# Side-chain swaps in a minibinder against an HNH nuclease domain-containing protein

The target was an HNH nuclease domain-containing protein from Actinomycetes.

Target sequence: MISGPLRRALELRDKGCAFPGCDRPPRWCHGHHIVSWADGGPTTLDNSVMLCGYHHRLIHRGHWTVRIAVDGMPEFIPPAYVDLERRPRRNTYHHRE

Starting binder sequence: SVRAMINRLRNFINRAMRAAKKSKDKARALRDLRRLKDEALRMLERIVRRVESDPSITSKKVKKRLKDRGFDLLLRMIKFTRRFANA

The predicted pose of the binder on its target:
């Protein structure tokens, strides 16, 4: 479970559900380990992403890939049946200027 | 003291951002910023633990203000990394 200072850091970085197009605010979200804790994934900002309940379940199914890009922001790679070119996608809703 | 810890965090973050600006190798600077961000978060975790455990800090308002200062510093580094990558 991701809580305390890391949880707050995720709220600052992600501002809500990080899944592309999702508008769910932080109170509907929890922190998700990109590499699971059971597989040895560290509890760090670079291995964590904020997801709402719906997208947490979607990512857990394993068809989408999530990673932290070089600029420190989460990216989501769709399965081929969603986008044949599997282009990385980002949430633009929470980061509108 | 908590204030000294916050000052060390600020100086650490400022040095990391300055080093990235001076770097001739943007890819390496970005990798360094990611590693240093995790270190900054560990320093901030220590600050939060100290604020919450220090018996001389009794005011909830003071505790919040001290923690907010630390997280504001981390946010600066997060925003800088994003902008630096896109420059």
């Amino acid at each position: 479970m991701i809580s305390g200072p890391l949880r707050r850091a995720l709220e600052l970085r992600d501002k809500g559900c990080a899944f592309p197009g999702c508008d769910r605010p932080p109170r509907w979200c929890h922190g998700h380990h990109i590499v699971s804790w059971a597989d040895g994934g560290p509890t760090t900002l670079d291995n964590s992403v904020m997801l709402c309940g719906y997208h947490h379940r979607l990512i857990h199914r394993g068809h989408w890939t999530v990673r932290i890009a070089v600029d420190g922001m989460p990216e989501f790679i769709p399965p081929a049946y969603v986008d044949l070119e599997r282009r990385p996608r980002r949430n633009t809703y929470h980061h509108r200027e | 003291s908590v204030r000294a810890m916050i000052n060390r965090l600020r100086n650490f973050i400022n040095r990391a951002m300055r080093a990235a600006k001076k770097s001739k190798d943007k890819a390496r600077a970005l990798r360094d910023l990611r590693r240093l961000k995790d270190e900054a978060l560990r320093m901030l975790e220590r600050i939060v633990r100290r604020v919450e455990s220090d018996p001389s800090i009794t005011s909830k308002k003071v505790k919040k203000r001290l923690k907010d200062r630390g997280f504001d510093l981390l946010l600066r580094m997060i925003k800088f990394t994003r902008r630096f990558a896109n420059a």

Nothing was measured in a laboratory: every structure and every effect on binding was a computed prediction.

## 1. D38Y, F71Y and I78M

In the starting binder, D38 on helix 2 lay against target T44, near the like charge of target D46. On helix 3, F71 contacted target P5, R8 and L12, and I78 met target R13. The variant showed greatly reduced predicted binding. It could not be placed reliably on the target, and no single swap could be blamed.

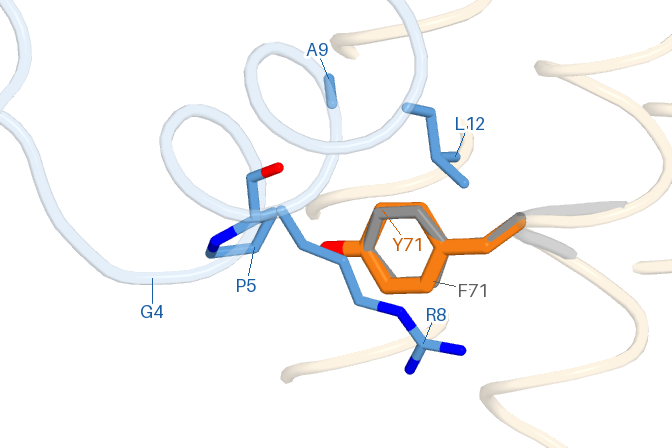
F71Y, overlaid on the parent's pose beside target G4, P5, R8, A9 and L12, with the old side chain gray, the new one orange and target residues blue. Throughout, dashed lines are the polar contacts of just the one model drawn; only those that persist from model to model count as bonds in the text.

## 2. E45M

Binder E45, on helix 2, rested against target P5. The prediction for E45M was severely impaired binding, with no dependable bound arrangement. Methionine would ordinarily suit a nonpolar proline ring, so this contact did not explain the loss.

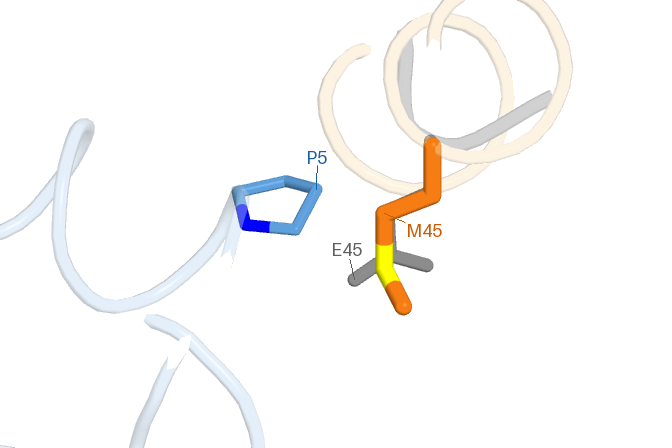
E45M beside target P5.

## 3. F71L

This swap put leucine in place of the binder's aromatic ring against target P5, R8 and L12. Predicted binding went down sharply, and no convincing complex emerged. Since leucine is also hydrophobic, the site probably depended on the size or flat shape of phenylalanine.

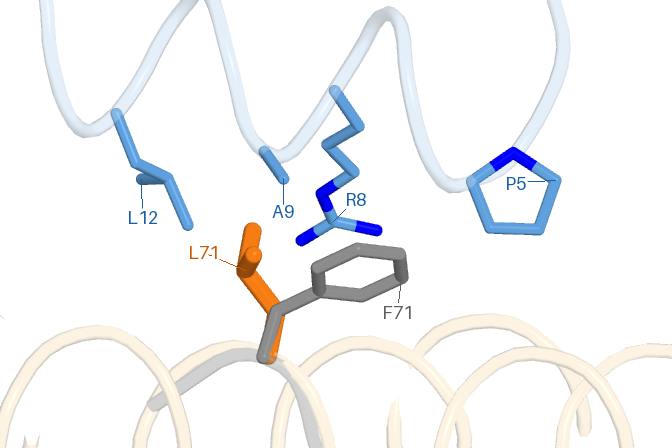
F71L, overlaid on the parent's pose, with target P5, R8, A9 and L12.

## 4. R3N, R8S and I13V

Binder R3, R8 and I13 sat on helix 1 and made no lasting contact with the target. With the three swaps, predicted affinity was raised, and this variant became the parent sequence.

The new residues did not engage the target either, so contacts offered no explanation. Removing two positive charges from a strongly basic binder may have helped, but none of the swaps was tested alone.

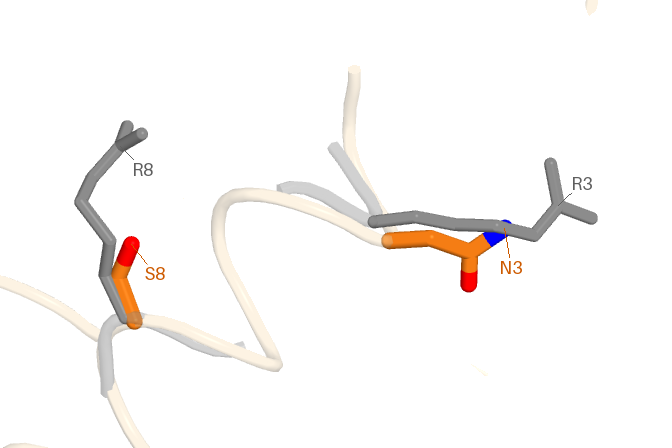
R3N and R8S on the binder, with no target residue near enough to draw.

## 5. R34N, K37S and D38H

On binder helix 2, R34 formed a salt bridge with target D46, K37 grazed target G72, and D38 touched target T44 while hydrogen bonding to the backbone of target L45. The variant was predicted to perform far worse than the parent sequence. Its placement was uncertain, though losing the salt bridge or disturbing the backbone bond could have been responsible.

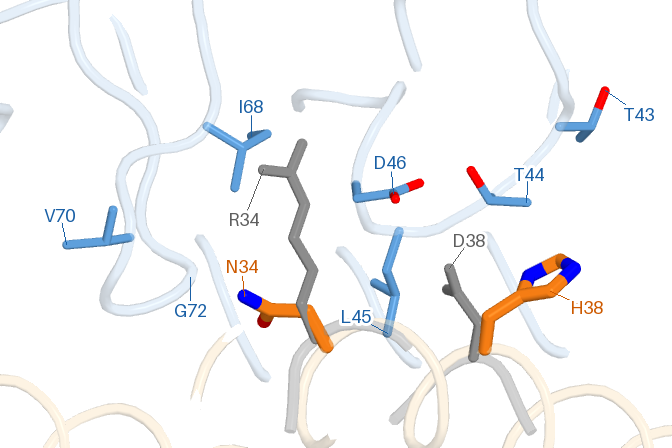
D38H and R34N near target T44, L45, D46, I68, V70 and G72.

## 6. K67D, F71R and L74W

Along binder helix 3, K67 brushed target R8, F71 covered target P5, R8 and L12, and L74 just reached target A9. The variant showed much weaker predicted binding and had no reliable position on the target. An arginine facing target R8 may have been repelled, although the other swaps could also have contributed.

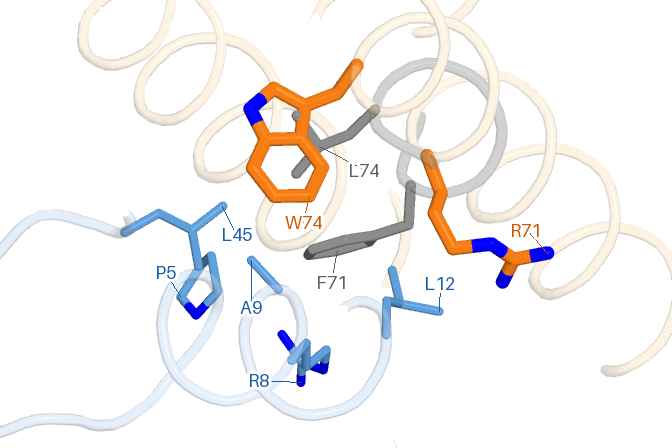
F71R and L74W with target P5, R8, A9, L12 and L45.

## 7. K37M

Binder K37, on helix 2, made only glancing contact with target G72. The calculation for K37M gave greatly improved binding, and the swap joined the three helix 1 changes in the parent sequence.

M37 itself only brushed target L45. However, nearby binder R34 gained contacts with target I68 and V70 and a hydrogen bond to the backbone of target A69. The benefit was probably indirect: replacing a neighboring positive charge with a nonpolar side chain may have let the arginine settle against the target.

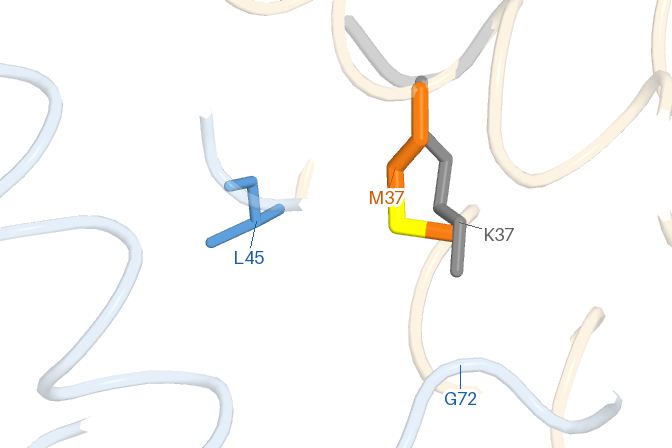
K37M beside target L45 and G72.

## 8. L30M, R34M and F71Y

Binder L30, on helix 2, touched target V70. Binder R34 paired with target D46 and bonded to the target backbone at I68 and A69, while binder F71 met target P5, R8 and L12. With these swaps, modelled binding fell steeply.

M30 kept its contact, but M34 could form neither the salt bridge nor the backbone bonds, and Y71 lost target L12. Binder D38 also lost its hydrogen bonds to the target backbone at L45 and D46. Collapse of this polar network was a likely cause, though the tyrosine may have added to it.

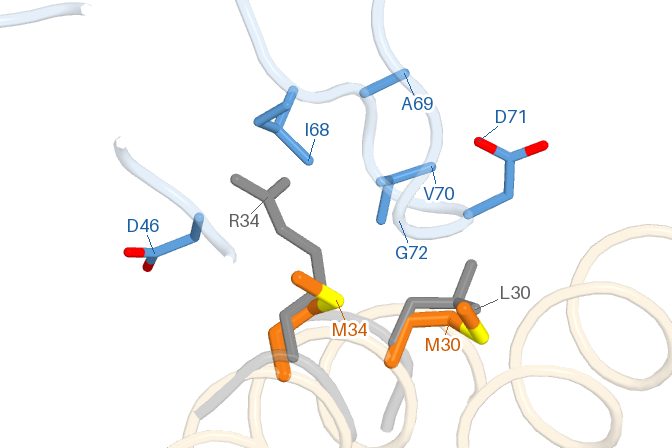
R34M and L30M with target D46 and I68 through G72.

## 9. R34W

Here tryptophan alone replaced the binder arginine that linked target D46 to target I68, A69, V70 and G72. Relative to the parent sequence, predicted affinity was greatly lowered, and no trustworthy complex formed. A bulky, neutral ring presumably could not stand in for arginine's charge and multiple hydrogen bond donors.

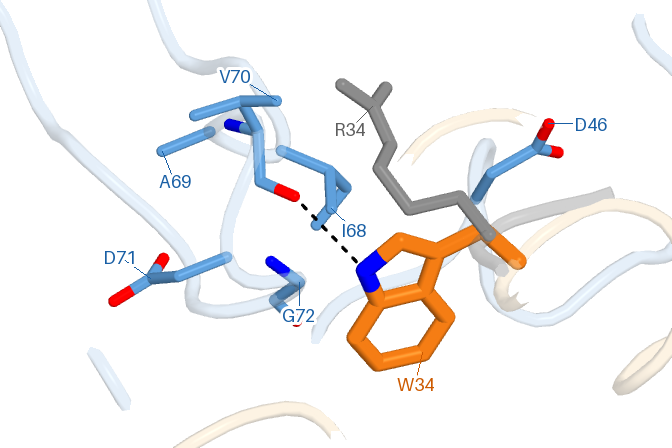
R34W with target D46 and I68 through G72.

## 10. D38E, L41A and I78F

Binder D38 bonded to the backbone of target L45 and D46. One helical turn along, L41 lay against target P5 and L6, and on helix 3, I78 met target R13. This form performed far worse than the parent sequence in the prediction, and its binding geometry was unresolved. Glutamate kept the charge but may have been too long for the backbone bonds, while alanine removed nonpolar surface. The swaps' separate effects remained unknown.

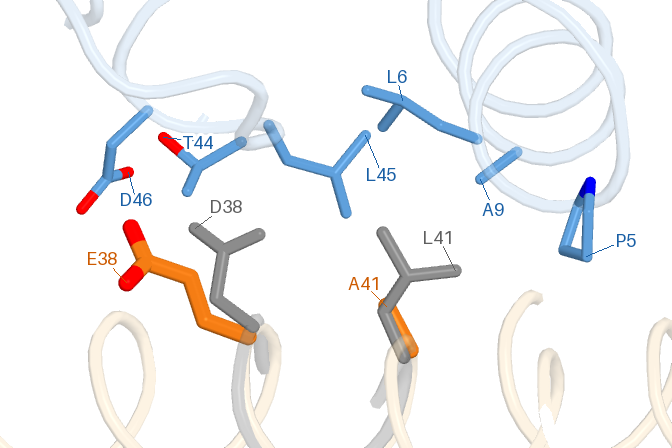
D38E and L41A with target P5, L6, A9 and T44 through D46.

## 11. R34Q

Glutamine, polar but neutral, replaced the binder arginine that held target D46 and the backbone of target I68 and A69. The variant showed reduced predicted binding.

Q34 only skimmed target D46 and A69 through G72, and binder D38 again lost its backbone hydrogen bonds. This suggested that R34 also steadied its neighbor on the target. The penalty was milder than with tryptophan, perhaps because glutamine was easier to accommodate.

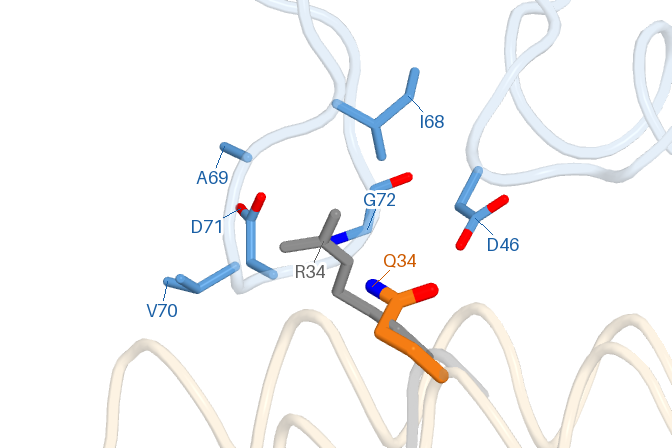
R34Q with target D46 and I68 through G72.

## 12. V48L

Binder V48, on helix 2, leaned on target P5. The prediction for V48L was essentially unaltered binding, and the parent sequence kept valine. Leucine touched the same proline, so the site apparently had room for an extra carbon without gaining from it.

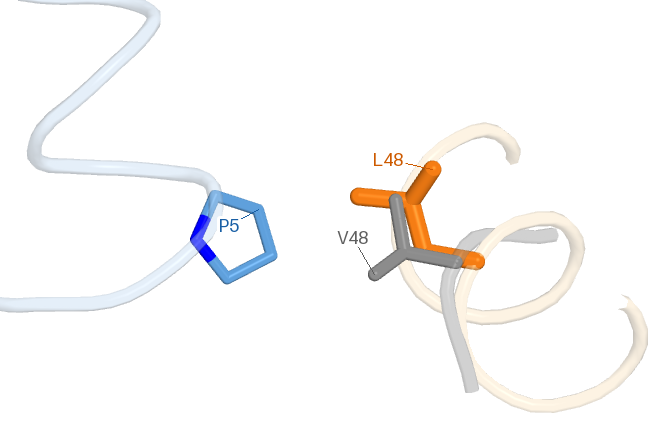
V48L beside target P5.

## 13. L41G, T81E and R82Y

Binder L41 contacted target P5 and L6, while T81 and R82, late in helix 3, met target D71 and M73 respectively. Computed binding dropped heavily, leaving no credible arrangement to inspect. Glycine could have cost both packing and helix stability, and glutamate could have been repelled by target D71.

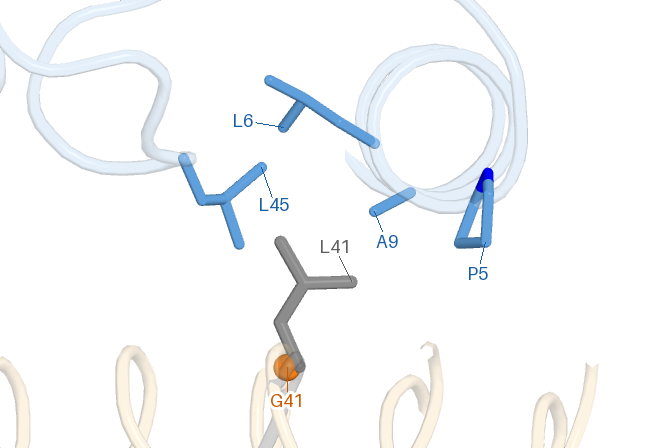
L41G, overlaid on the parent's pose, with target P5, L6, A9 and L45.

## 14. D68E, I78E and R82M

On binder helix 3, D68 made a salt bridge with target R8, I78 rested on target R13, and R82 touched target M73. After the swaps, expected affinity was far lower, and the binder could not be positioned with confidence. Glutamate near target R13 might have seemed attractive, but isoleucine's nonpolar packing may have mattered more. The other two swaps left that reading uncertain.

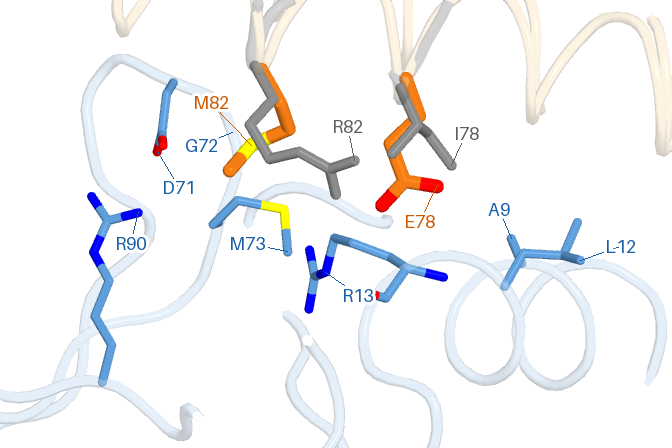
I78E and R82M, overlaid on the parent's pose, near target L12, R13, D71, M73 and R90.

## 15. V48E, K67R and L74F

Binder V48 contacted target P5, K67 grazed target R8, and L74 sat against target A9. The variant was predicted to bind much less well than the parent sequence.

All three positions kept their partners, and E48 even added a salt bridge to target R8. Elsewhere, binder F71 exchanged target P5 for A9, binder L44 picked up that proline, and binder I78 and D38 lost their packing against target R13 and L45 respectively. The new ion pair apparently could not offset the rearranged interface.

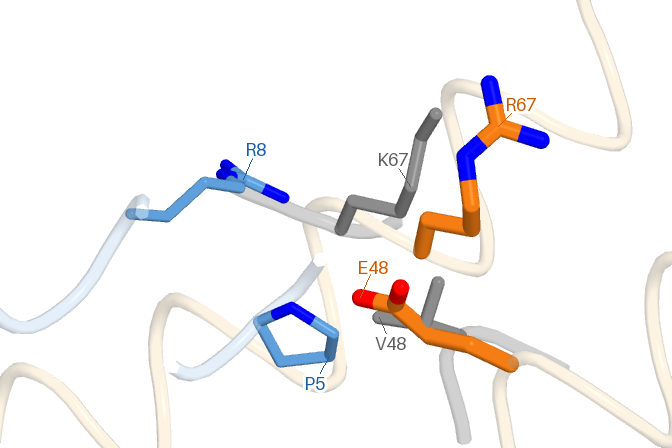
V48E and K67R with target P5 and R8.

## 16. L41A, E45A and R82V

Binder L41 covered target P5 and L6, E45 shared that proline, and R82 lay along target M73. The variant showed weaker predicted binding.

A45 and V82 retained their contacts, but A41 no longer reached the target consistently, and binder D38 shifted its packing from target L45 to D46. The missing leucine was a plausible but unproven cause. Because L41A was also in variant 10, the larger loss there probably involved D38E or I78F.

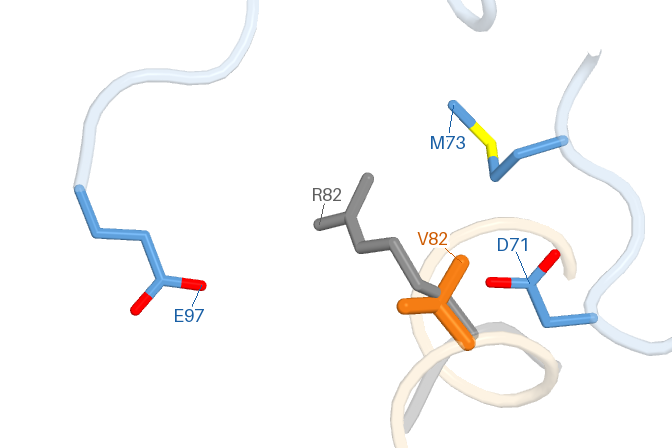
R82V with target D71, M73 and E97.

## 17. L75K

Binder L75, on helix 3, touched target L12. Modelling of L75K gave about the same binding, and the swap was not carried forward. K75 still met target L12, and binder R82 gained a contact with target H95. Lysine's hydrocarbon stem probably substituted for leucine while its charged tip stayed in water.

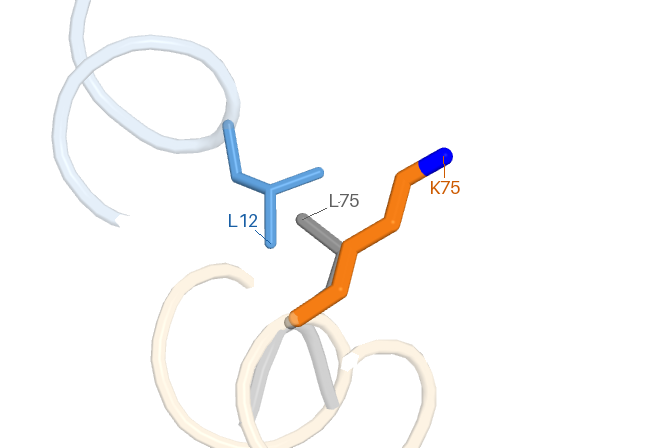
L75K beside target L12.

## 18. D38L, F71M and R82K

Binder D38 held the backbone of target L45 and D46, F71 lay across target P5, R8 and L12, and R82 met target M73. Predicted binding went far down, with no well-defined complex. Leucine's side chain cannot accept hydrogen bonds, which offered one likely reason, but the swaps at 71 and 82 could have mattered too.

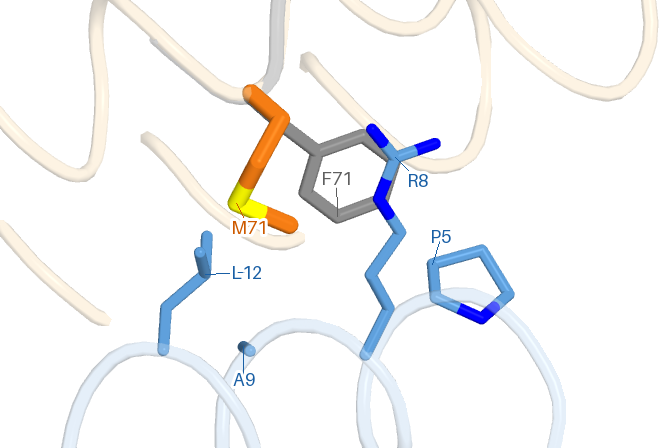
F71M, overlaid on the parent's pose, with target P5, R8, A9 and L12.

## 19. F71M

This time methionine replaced the binder's ring against target P5, R8 and L12 with no accompanying swap. Predicted affinity was greatly lowered.

M71 touched target R8 and A9 but missed P5 and L12. Binder D68 lost its salt bridge to target R8, and binder L74 left target A9. New hydrogen bonds, from binder R42 to the backbone of target T43 and from binder R82 to target H95, did not compensate, nor did binder L44 reaching target P5. As with leucine, the result suggested that the ring's shape was needed to seat helix 3.

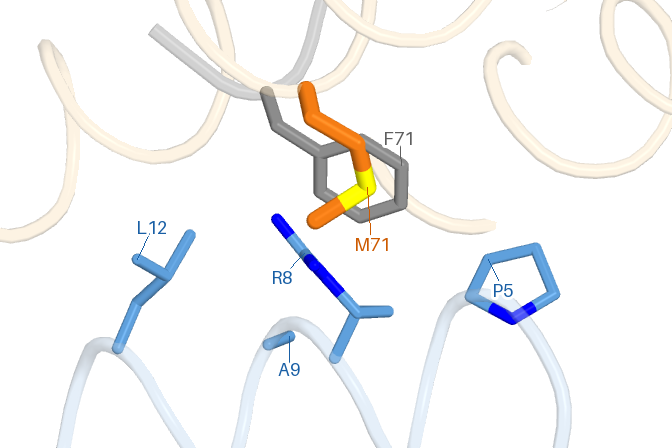
F71M with target P5, R8, A9 and L12.

## The best design and what the target favored

The best design carried R3N, R8S, I13V and K37M. It was predicted to bind far better than the starting binder, with a confidently modelled interface.

Final binder sequence: SVNAMINSLRNFVNRAMRAAKKSKDKARALRDLRRLMDEALRMLERIVRRVESDPSITSKKVKKRLKDRGFDLLLRMIKFTRRFANA

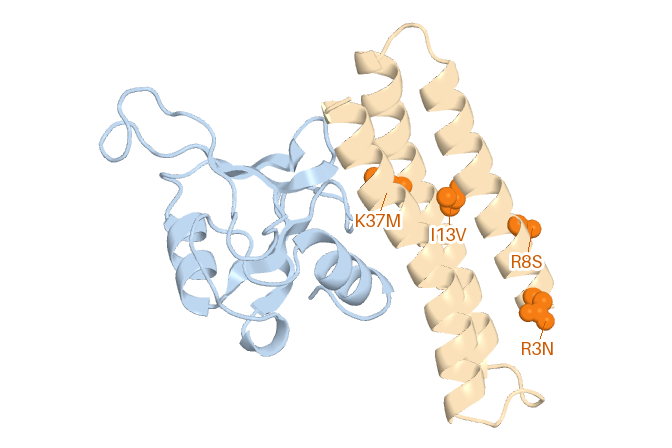
The final complex, with the target pale blue, the binder pale orange and side chains that differ from the start as orange spheres.

The predictions favored a polar anchor on binder helix 2. Arginine at 34 paired with target D46 and bonded to the backbone of target I68 and A69, and neither tryptophan nor glutamate could replace it. Aspartate at 38 bonded to the backbone of target L45 and D46 and seemed worth keeping despite the nearby like charge, although it was never swapped alone. Between them, position 37 did much better with methionine than with lysine.

They also favored close packing on the target helix running from P5 to R13. Phenylalanine at binder position 71 was central, and every variant that replaced it fared far worse. Glutamate at 45 was strongly preferred to methionine, for unclear reasons. Support for binder L41, I78 and the salt-bridging D68 came only from combined swaps. Leucine at 48 and lysine at 75 were tolerated, and helix 1 allowed improvement away from the interface.

The predictions argued against neutralizing binder R34, exchanging the ring at 71 for an aliphatic side chain, or adding a salt bridge at the expense of existing packing.